User: The target is dihydropteroate synthase from an unclassified Methanothrix.

Target sequence: MGVGEGGSRALGGKGSFRTLAVRGLTSMEAIVIKQEMLARGGDAAIPMGALRCDPGEMEILILGTLTQIQGLIKNLMGQPFQLPAVARAIGEALERLEDPKRYW

Starting nanobody, numbered sequentially: QVQLQESGGGLVQAGGSLRLSCKASGILFSKYVMTWYRQAPGKERELVALITPGGDTYTVDSVKGRFTISRDNVQNTVYLEMNNLKPEDTAVYYCNADDLVLSRAYWGQGTQVTVSS

Here is the predicted structure of the unmutated complex.
Amino acid sequence: MGVGEGGSRALGGKGSFRTLAVRGLTSMEAIVIKQEMLARGGDAAIPMGALRCDPGEMEILILGTLTQIQGLIKNLMGQPFQLPAVARAIGEALERLEDPKRYW
Amino acid sequence: QVQLQESGGGLVQAGGSLRLSCKASGILFSKYVMTWYRQAPGKERELVALITPGGDTYTVDSVKGRFTISRDNVQNTVYLEMNNLKPEDTAVYYCNADDLVLSRAYWGQGTQVTVSS
């Protein structure tokens, strides 16, 4: 499971649109994430090639504002499968975007 | 023209049962993920249950064991069987159809479910 940045930045985060790639999902996990984004007015795309991947190899592209994605994170923490772990990974990716000067 | 028509809502006593239906037209129904959402006044819309084209289902924890989603691809209809209803289940229930390949989603107009104590 992996999460990467693919979005643009515009304003302060609340109005900012993000595109996040999430890998290593089962088909059901990808569908749940997509439907949870739709509930919030965002979306998620499943690339055509991903439909041919082995189980646990699905990729999706989450499409939404920072606020919508933060709502997704909260919701996924209470869900089954590996979705809480996915939520944590998304949250860590967003933290890196919000504090790019943090040094290791 | 794509239409999703929900039906089966109404007023029911706590502990009672209802069966919601959503009939679809204008789409290749068997290819869509079908989802039930609900929205109570003053609250955000929330996912309740979904069923894939292959018949796999997902139900959120708050209704797991009480609600069952199913589909009939011959009649182009998705169902939500709701048992042991509680006042907190009171909401407008919406049907959604989503084509994962083309990212096209359609929404019904909703049906009111009211559970009295």

Model: All structures and binding effects here are computed predictions, not measurements.

User: Should I expect L50D+N96Q to boost binding?

Model: No, expect a steep decline, so the starting design remains the baseline. Binder Leu50 in CDR2 rests against target Met28, Ile31, Val32 and Gln35, while binder Asn96 in CDR3 only grazes that glutamine. The variant cannot be placed reliably. A charge against this largely hydrophobic helix is a plausible cause, though neither mutation is tested alone.

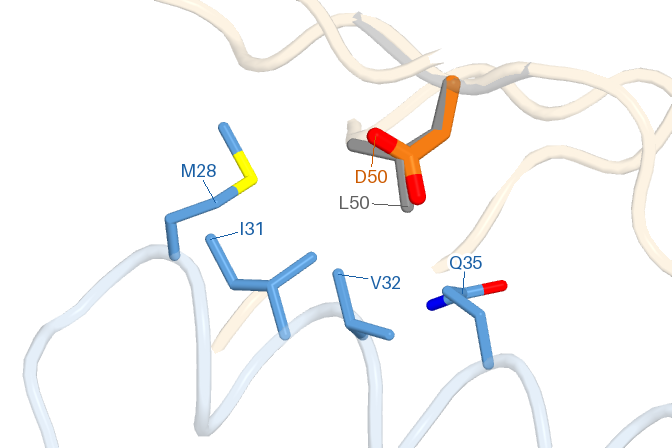
L50D overlaid on the earlier pose, with the old side chain gray, the new one orange, and target Met28, Ile31, Val32 and Gln35 blue. Throughout, dashed lines are the polar contacts of just the one model drawn; the discussion ignores those that don't recur across predictions.

User: Would you expect Y58L+L100V to help this binder engage the target?

Model: No, it should hinder engagement greatly. Binder Tyr58 in CDR2 covers target Met28, Val32, Pro80 and Phe81 and hydrogen-bonds to Gln79; leucine here keeps only Val32. Binder Leu100 in CDR3 meets target Ile31, Lys34 and Ile46; valine keeps only Lys34. Both smaller side chains give up packing, so either could be responsible.

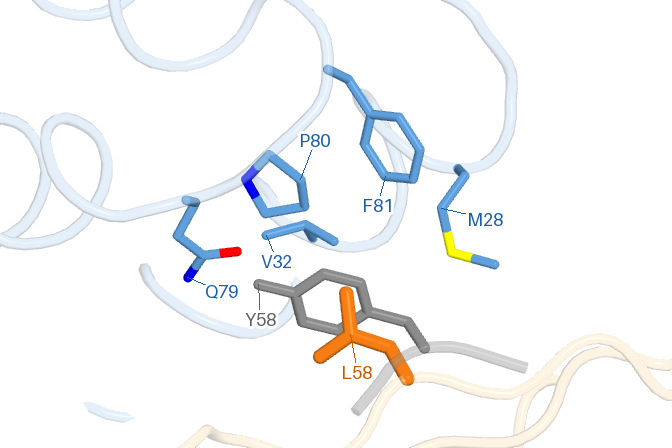
Y58L beside target Met28, Val32, Gln79, Pro80 and Phe81.

User: I'm thinking about M34L+P53I for the binder. Worth it?

Model: Probably, yes. A gain in binding is predicted, and this becomes the baseline. Neither position, in CDR1 and CDR2 respectively, steadily touches the target before or after. However, binder Thr52 now reaches target Met28 and Ile31, and binder Leu102 reaches target Ala45. The benefit may come indirectly, through altered loop shape.

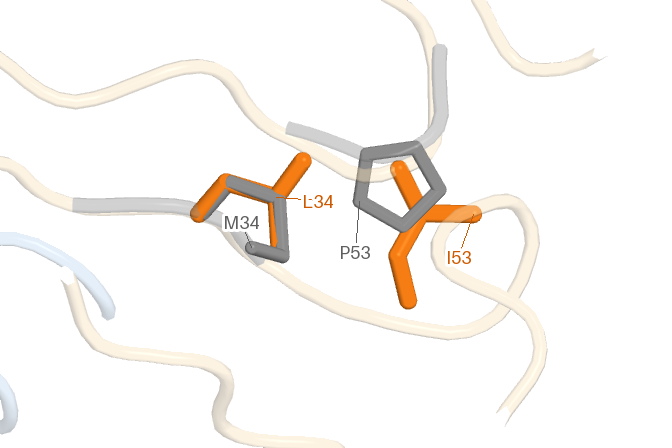
M34L+P53I, with no target residue near enough to draw.

User: Could you check whether D56N+L100Y+S103D gives the target a stronger partner than the baseline?

Model: No, a much weaker one is predicted. Binder Ser103 in CDR3 trades a backbone hydrogen bond with target Asp43 for a nearby like charge, which probably repels. Binder Tyr100 hydrogen-bonds to target Gln35 but loses the leucine's contacts with target Ile31 and Ile46. Binder position 56 only brushes target Met28 either way.

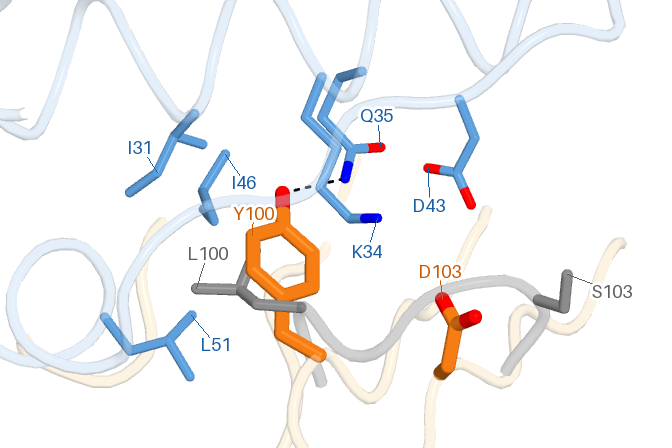
L100Y+S103D among target Ile31, Lys34, Gln35, Asp43, Ile46 and Leu51.

User: If Y58L+D98G+V101S were made, would binding suffer?

Model: No, predicted binding actually improves, and the baseline takes all three mutations. Binder Gly98 gives up the aspartate's salt bridge to target Lys34 and hydrogen bond to Gln35, while binder position 101 stays peripheral.

The pose shifts, and binder Leu58 now covers target Met28, Val32, Pro80 and Phe81, without the tyrosine's hydrogen bond. In the binder framework, Glu44 gains a salt bridge to target Lys74, Val60 meets target Gln79, and Asp61 forms a backbone hydrogen bond with target Gly78. Smaller CDR3 residues may permit this new seating, but no single mutation can be credited.

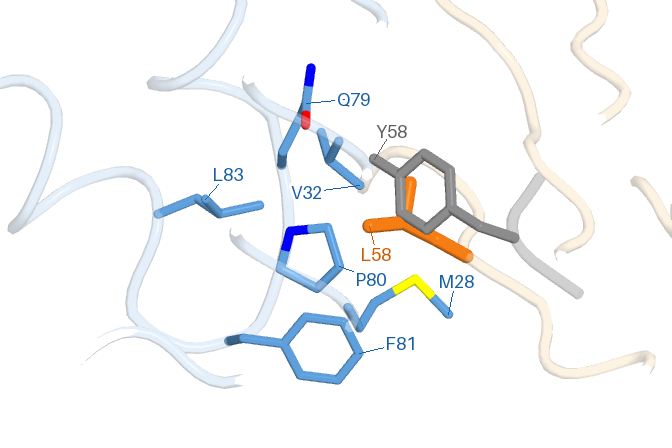
Y58L beside target Met28, Val32, Gln79, Pro80, Phe81 and Leu83.

User: Is T35H+T59M+L100D likely to hurt the interaction?

Model: Yes, it likely hurts badly, and no dependable pose emerges. In the baseline, binder Leu100 nestles against target Ile31, Lys34 and Leu51, packing that a short, charged aspartate would probably sacrifice. Histidine may also crowd target Gln35, where binder Thr35 sits. Binder Thr59 merely skims target Pro80.

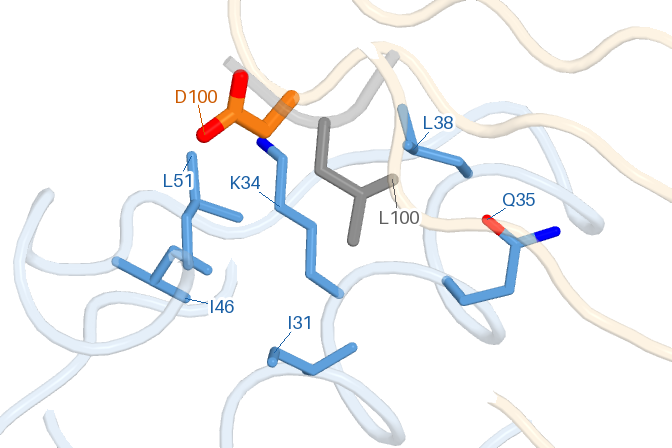
L100D among target Ile31, Lys34, Gln35, Leu38, Ile46 and Leu51.

User: Should I expect L58W+S103N to boost binding?

Model: No, expect a large decline, with the binder's placement uncertain. Tryptophan may be too bulky where binder Leu58 fits against target Met28, Val32, Pro80 and Phe81. Binder Ser103 hydrogen-bonds to target Lys34 and Asp43, a geometry the longer asparagine may not reproduce.

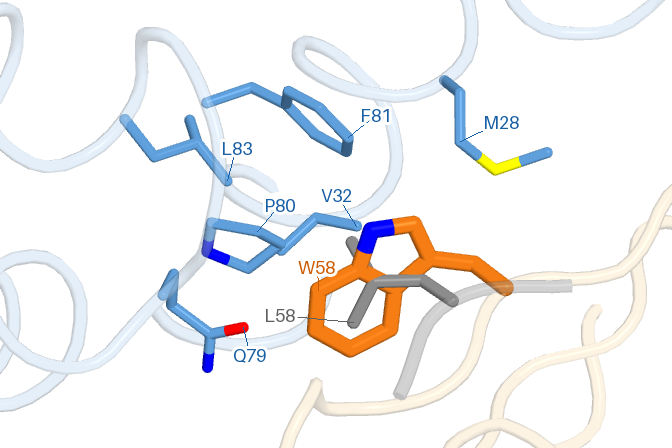
L58W beside target Met28, Val32, Gln79, Pro80, Phe81 and Leu83.

User: Would you expect T59L+G98E+S101T to help engagement?

Model: No, it should hinder it severely. Binder Thr59, Gly98 and Ser101 only graze target Pro80, Gln35 and Leu51, respectively, and the variant has no trustworthy pose, so contacts do not explain the loss. Perhaps glutamate no longer fits in the shifted interface.

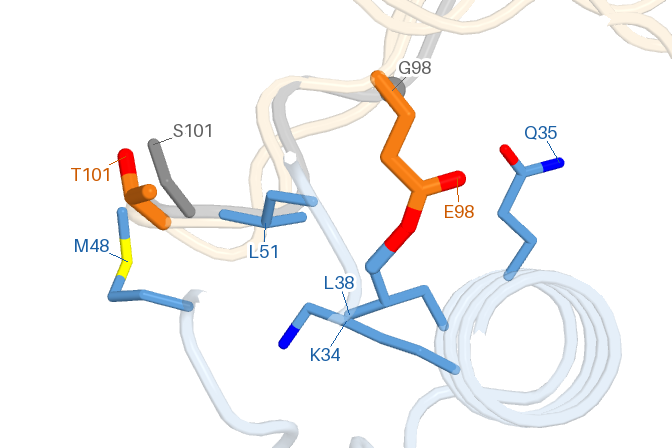
G98E+S101T near target Lys34, Gln35, Leu38, Met48 and Leu51.

User: How about G54I+A105N? Worth it?

Model: Probably, yes. Binding is predicted to rise, and both mutations join the baseline. Neither old residue has a lasting target contact. Now binder Ile54 in CDR2 lays its hydrophobic side chain on target Cys53, while binder Asn105 in CDR3 hydrogen-bonds to target Gln35 and leans on Leu38. Either addition could contribute.

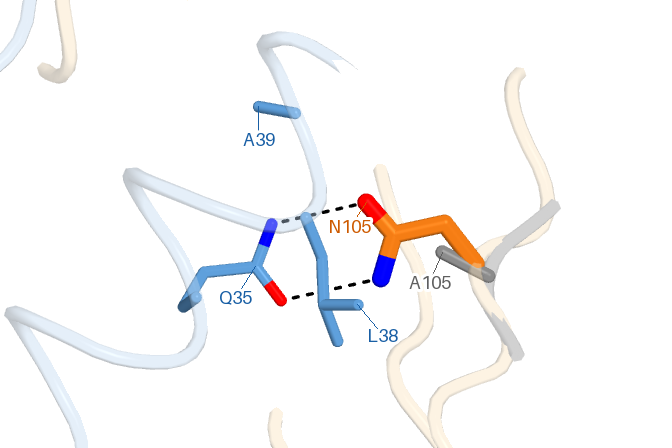
A105N beside target Gln35, Leu38 and Ala39.

User: Does V33G+D56N give the target a stronger partner than the baseline?

Model: No, a far weaker one is predicted, without a reliable pose. Binder Val33 in CDR1 sits against target Ile31, and glycine has no side chain to supply that hydrophobic contact. Binder Asp56 hardly reaches target Met28, making the valine's loss the likelier, though unproven, cause.

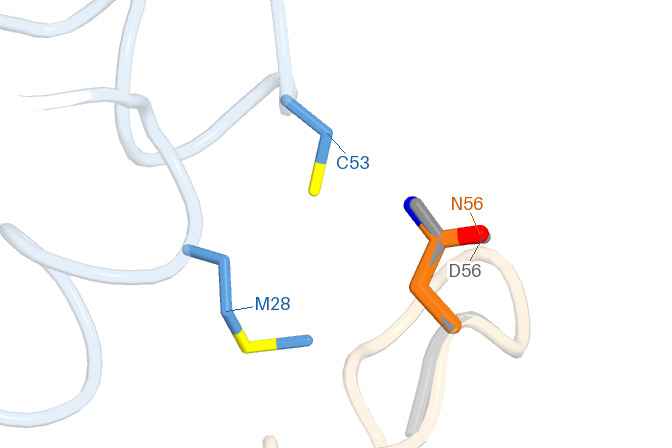
D56N overlaid on the earlier pose, near target Met28 and Cys53.

User: If L58N+S103M were made, would binding suffer?

Model: Yes, predicted binding suffers heavily, and the pose is unresolved. Polar asparagine seems a poor substitute for binder Leu58 against target Met28, Val32, Pro80 and Phe81. Methionine, conversely, removes the hydroxyl of binder Ser103, which hydrogen-bonds to target Lys34 and Asp43.

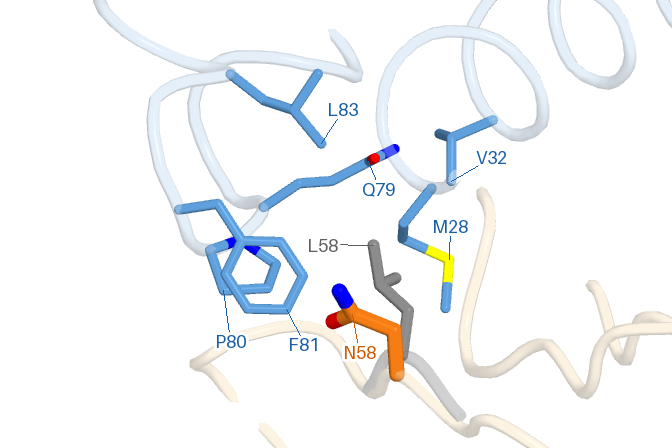
L58N overlaid on the earlier pose, near target Met28, Val32, Pro80 and Phe81.

User: Could you tell me whether L100N+S103A is likely to hurt the interaction?

Model: Yes, it likely hurts a great deal. Binder Asn100 keeps target Leu51 but loses the leucine's hold on target Ile31 and Lys34. Binder Ala103 lacks the serine's hydrogen bonds to target Lys34 and Asp43. Binder Leu50 also slips off target Val32 and Gln35, suggesting that the disruption spreads beyond CDR3.

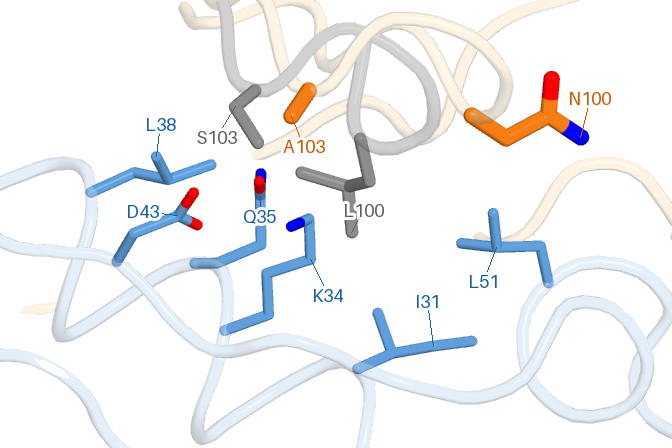
L100N+S103A among target Ile31, Lys34, Gln35, Leu38, Asp43 and Leu51.

User: Should I expect T52A+T59I+G98A to boost binding?

Model: No, expect essentially no change, so the baseline stays. Alanine loosens binder Thr52's packing against target Met28 and Cys53, while binder positions 59 and 98 remain marginal. Other contacts may compensate: binder Asp56 replaces Leu58 against target Met28, and binder Thr35 meets target Gln35 as binder Asn105 loses its hydrogen bond there.

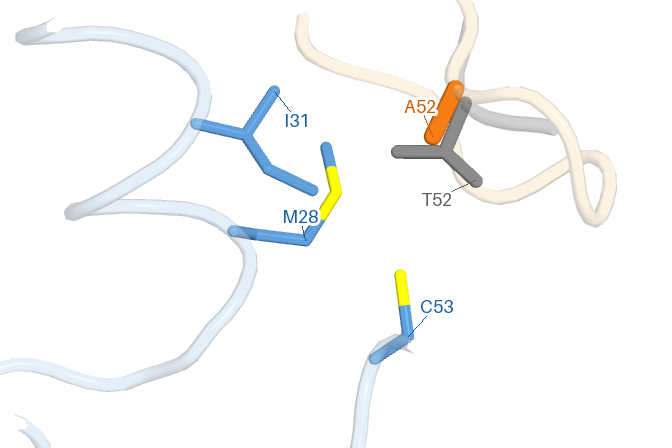
T52A beside target Met28, Ile31 and Cys53.

User: Would you expect T52K+S103R+N105H to help engagement?

Model: No, it should hinder it sharply, and no convincing pose is found. In the baseline, binder Thr52 lies against target Met28 and Cys53, binder Ser103 bonds to target Lys34 and Asp43, and binder Asn105 bonds to target Gln35. Larger residues may crowd these sites, and arginine, although complementary to the aspartate, could repel the target's lysine.

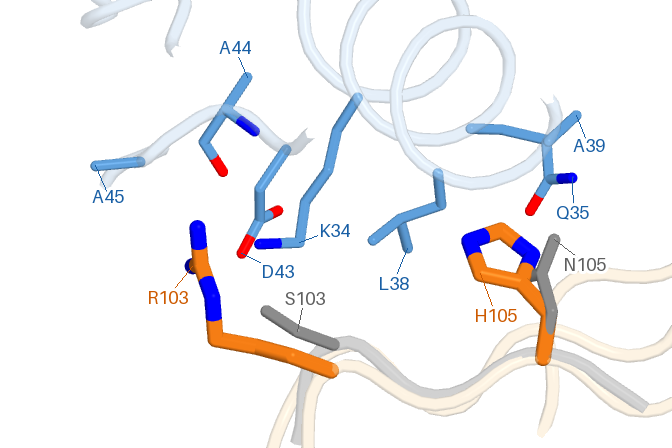
S103R+N105H overlaid on the earlier pose, near target Lys34, Gln35, Leu38 and Asp43.

User: I'm considering L50F+T57D. Worth it?

Model: Probably not; binding is predicted to fall steeply, with no dependable placement. Binder Leu50 fits against target Ile31, Val32 and Gln35, where a rigid ring may be too large despite being hydrophobic. Binder Thr57 only brushes target Met28, but a new charge there could also cost something.

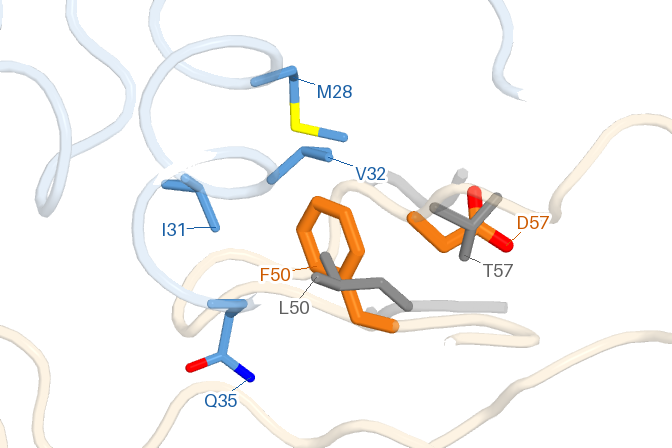
L50F+T57D beside target Met28, Ile31, Val32 and Gln35.

User: Could you check whether L34M+I54G gives the target a stronger partner?

Model: No, a roughly equivalent one is predicted, and the baseline is kept. Binder position 34 stays off the interface, while binder Gly54 loses the contact with target Cys53. Binder Thr52 gains target Ile31, and binder Asn105 loses its hydrogen bond to target Gln35. Neither lost contact appears essential.

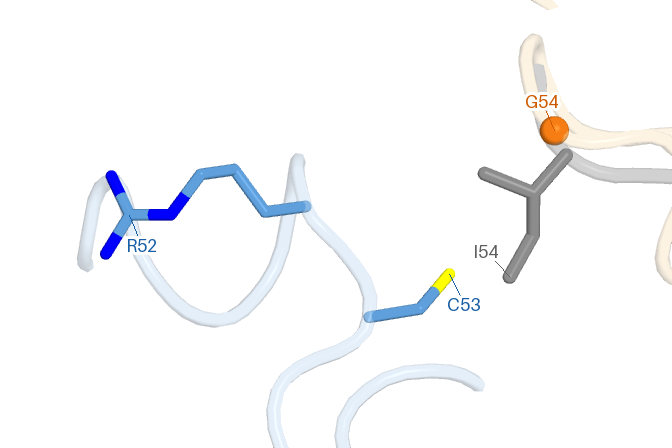
I54G near target Arg52 and Cys53.

User: If L34M+L100V were made, would binding suffer?

Model: Yes, a large loss is predicted. Binder Val100 keeps target Lys34 and Leu51 and picks up Gln35, but no longer reaches Ile31. Binder Tyr37, Asn96 and Asn105 all lose hydrogen bonds to target Gln35. Since L34M makes no steady contact and is tolerated alongside I54G in the previous round, the shorter valine is the probable cause.

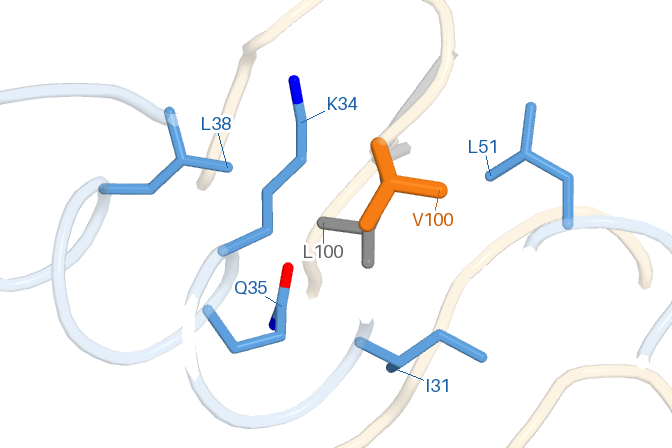
L100V among target Ile31, Lys34, Gln35, Leu38 and Leu51.

User: Which design comes out best overall?

Model: The one carrying M34L+P53I+G54I+Y58L+D98G+V101S+A105N. It is predicted to bind far better than the start, with a confidently modelled interface.

Its sequence: QVQLQESGGGLVQAGGSLRLSCKASGILFSKYVLTWYRQAPGKERELVALITIIGDTLTVDSVKGRFTISRDNVQNTVYLEMNNLKPEDTAVYYCNAGDLSLSRNYWGQGTQVTVSS

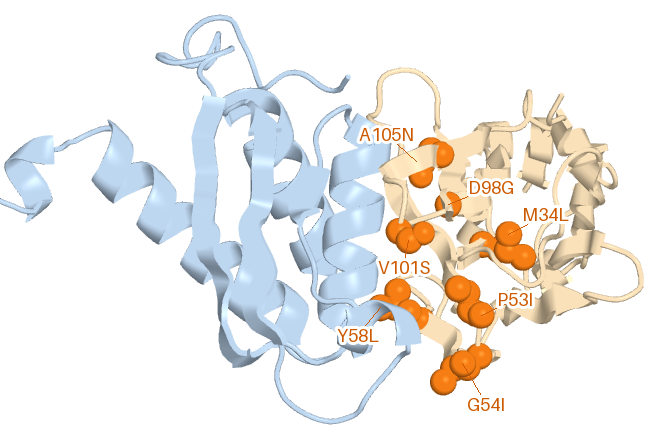
The whole final complex, with the target pale blue, the binder pale orange and side chains that differ from the start as orange spheres.

User: What does this target want from a binder?

Model: The predictions favor closely fitted hydrophobic side chains along the target helix bearing Met28, Ile31 and Val32, supplied by binder Val33, Leu50, Leu58 and Leu100. The case for Leu100 is strongest, since every variant replacing it fares far worse, though always with other mutations present. Binder Leu58 also covers target Pro80 and Phe81, but its fit depends on the accompanying CDR3 residues.

They also favor compact, neutral polar residues nearby: binder Ser103 between target Lys34 and Asp43, and binder Asn96 and Asn105 joining Tyr37 around target Gln35. Binder framework residues Glu44, Val60 and Asp61 extend the interface to target Lys74, Gln79 and Gly78. In this pose, glycine or alanine suits binder position 98, and its original salt bridge is dispensable.

The patterns to avoid, inferred from combined mutations, are polar or charged residues at the hydrophobic positions, larger rings in place of those leucines, shortening binder Val33 or Leu100, and replacing binder Ser103.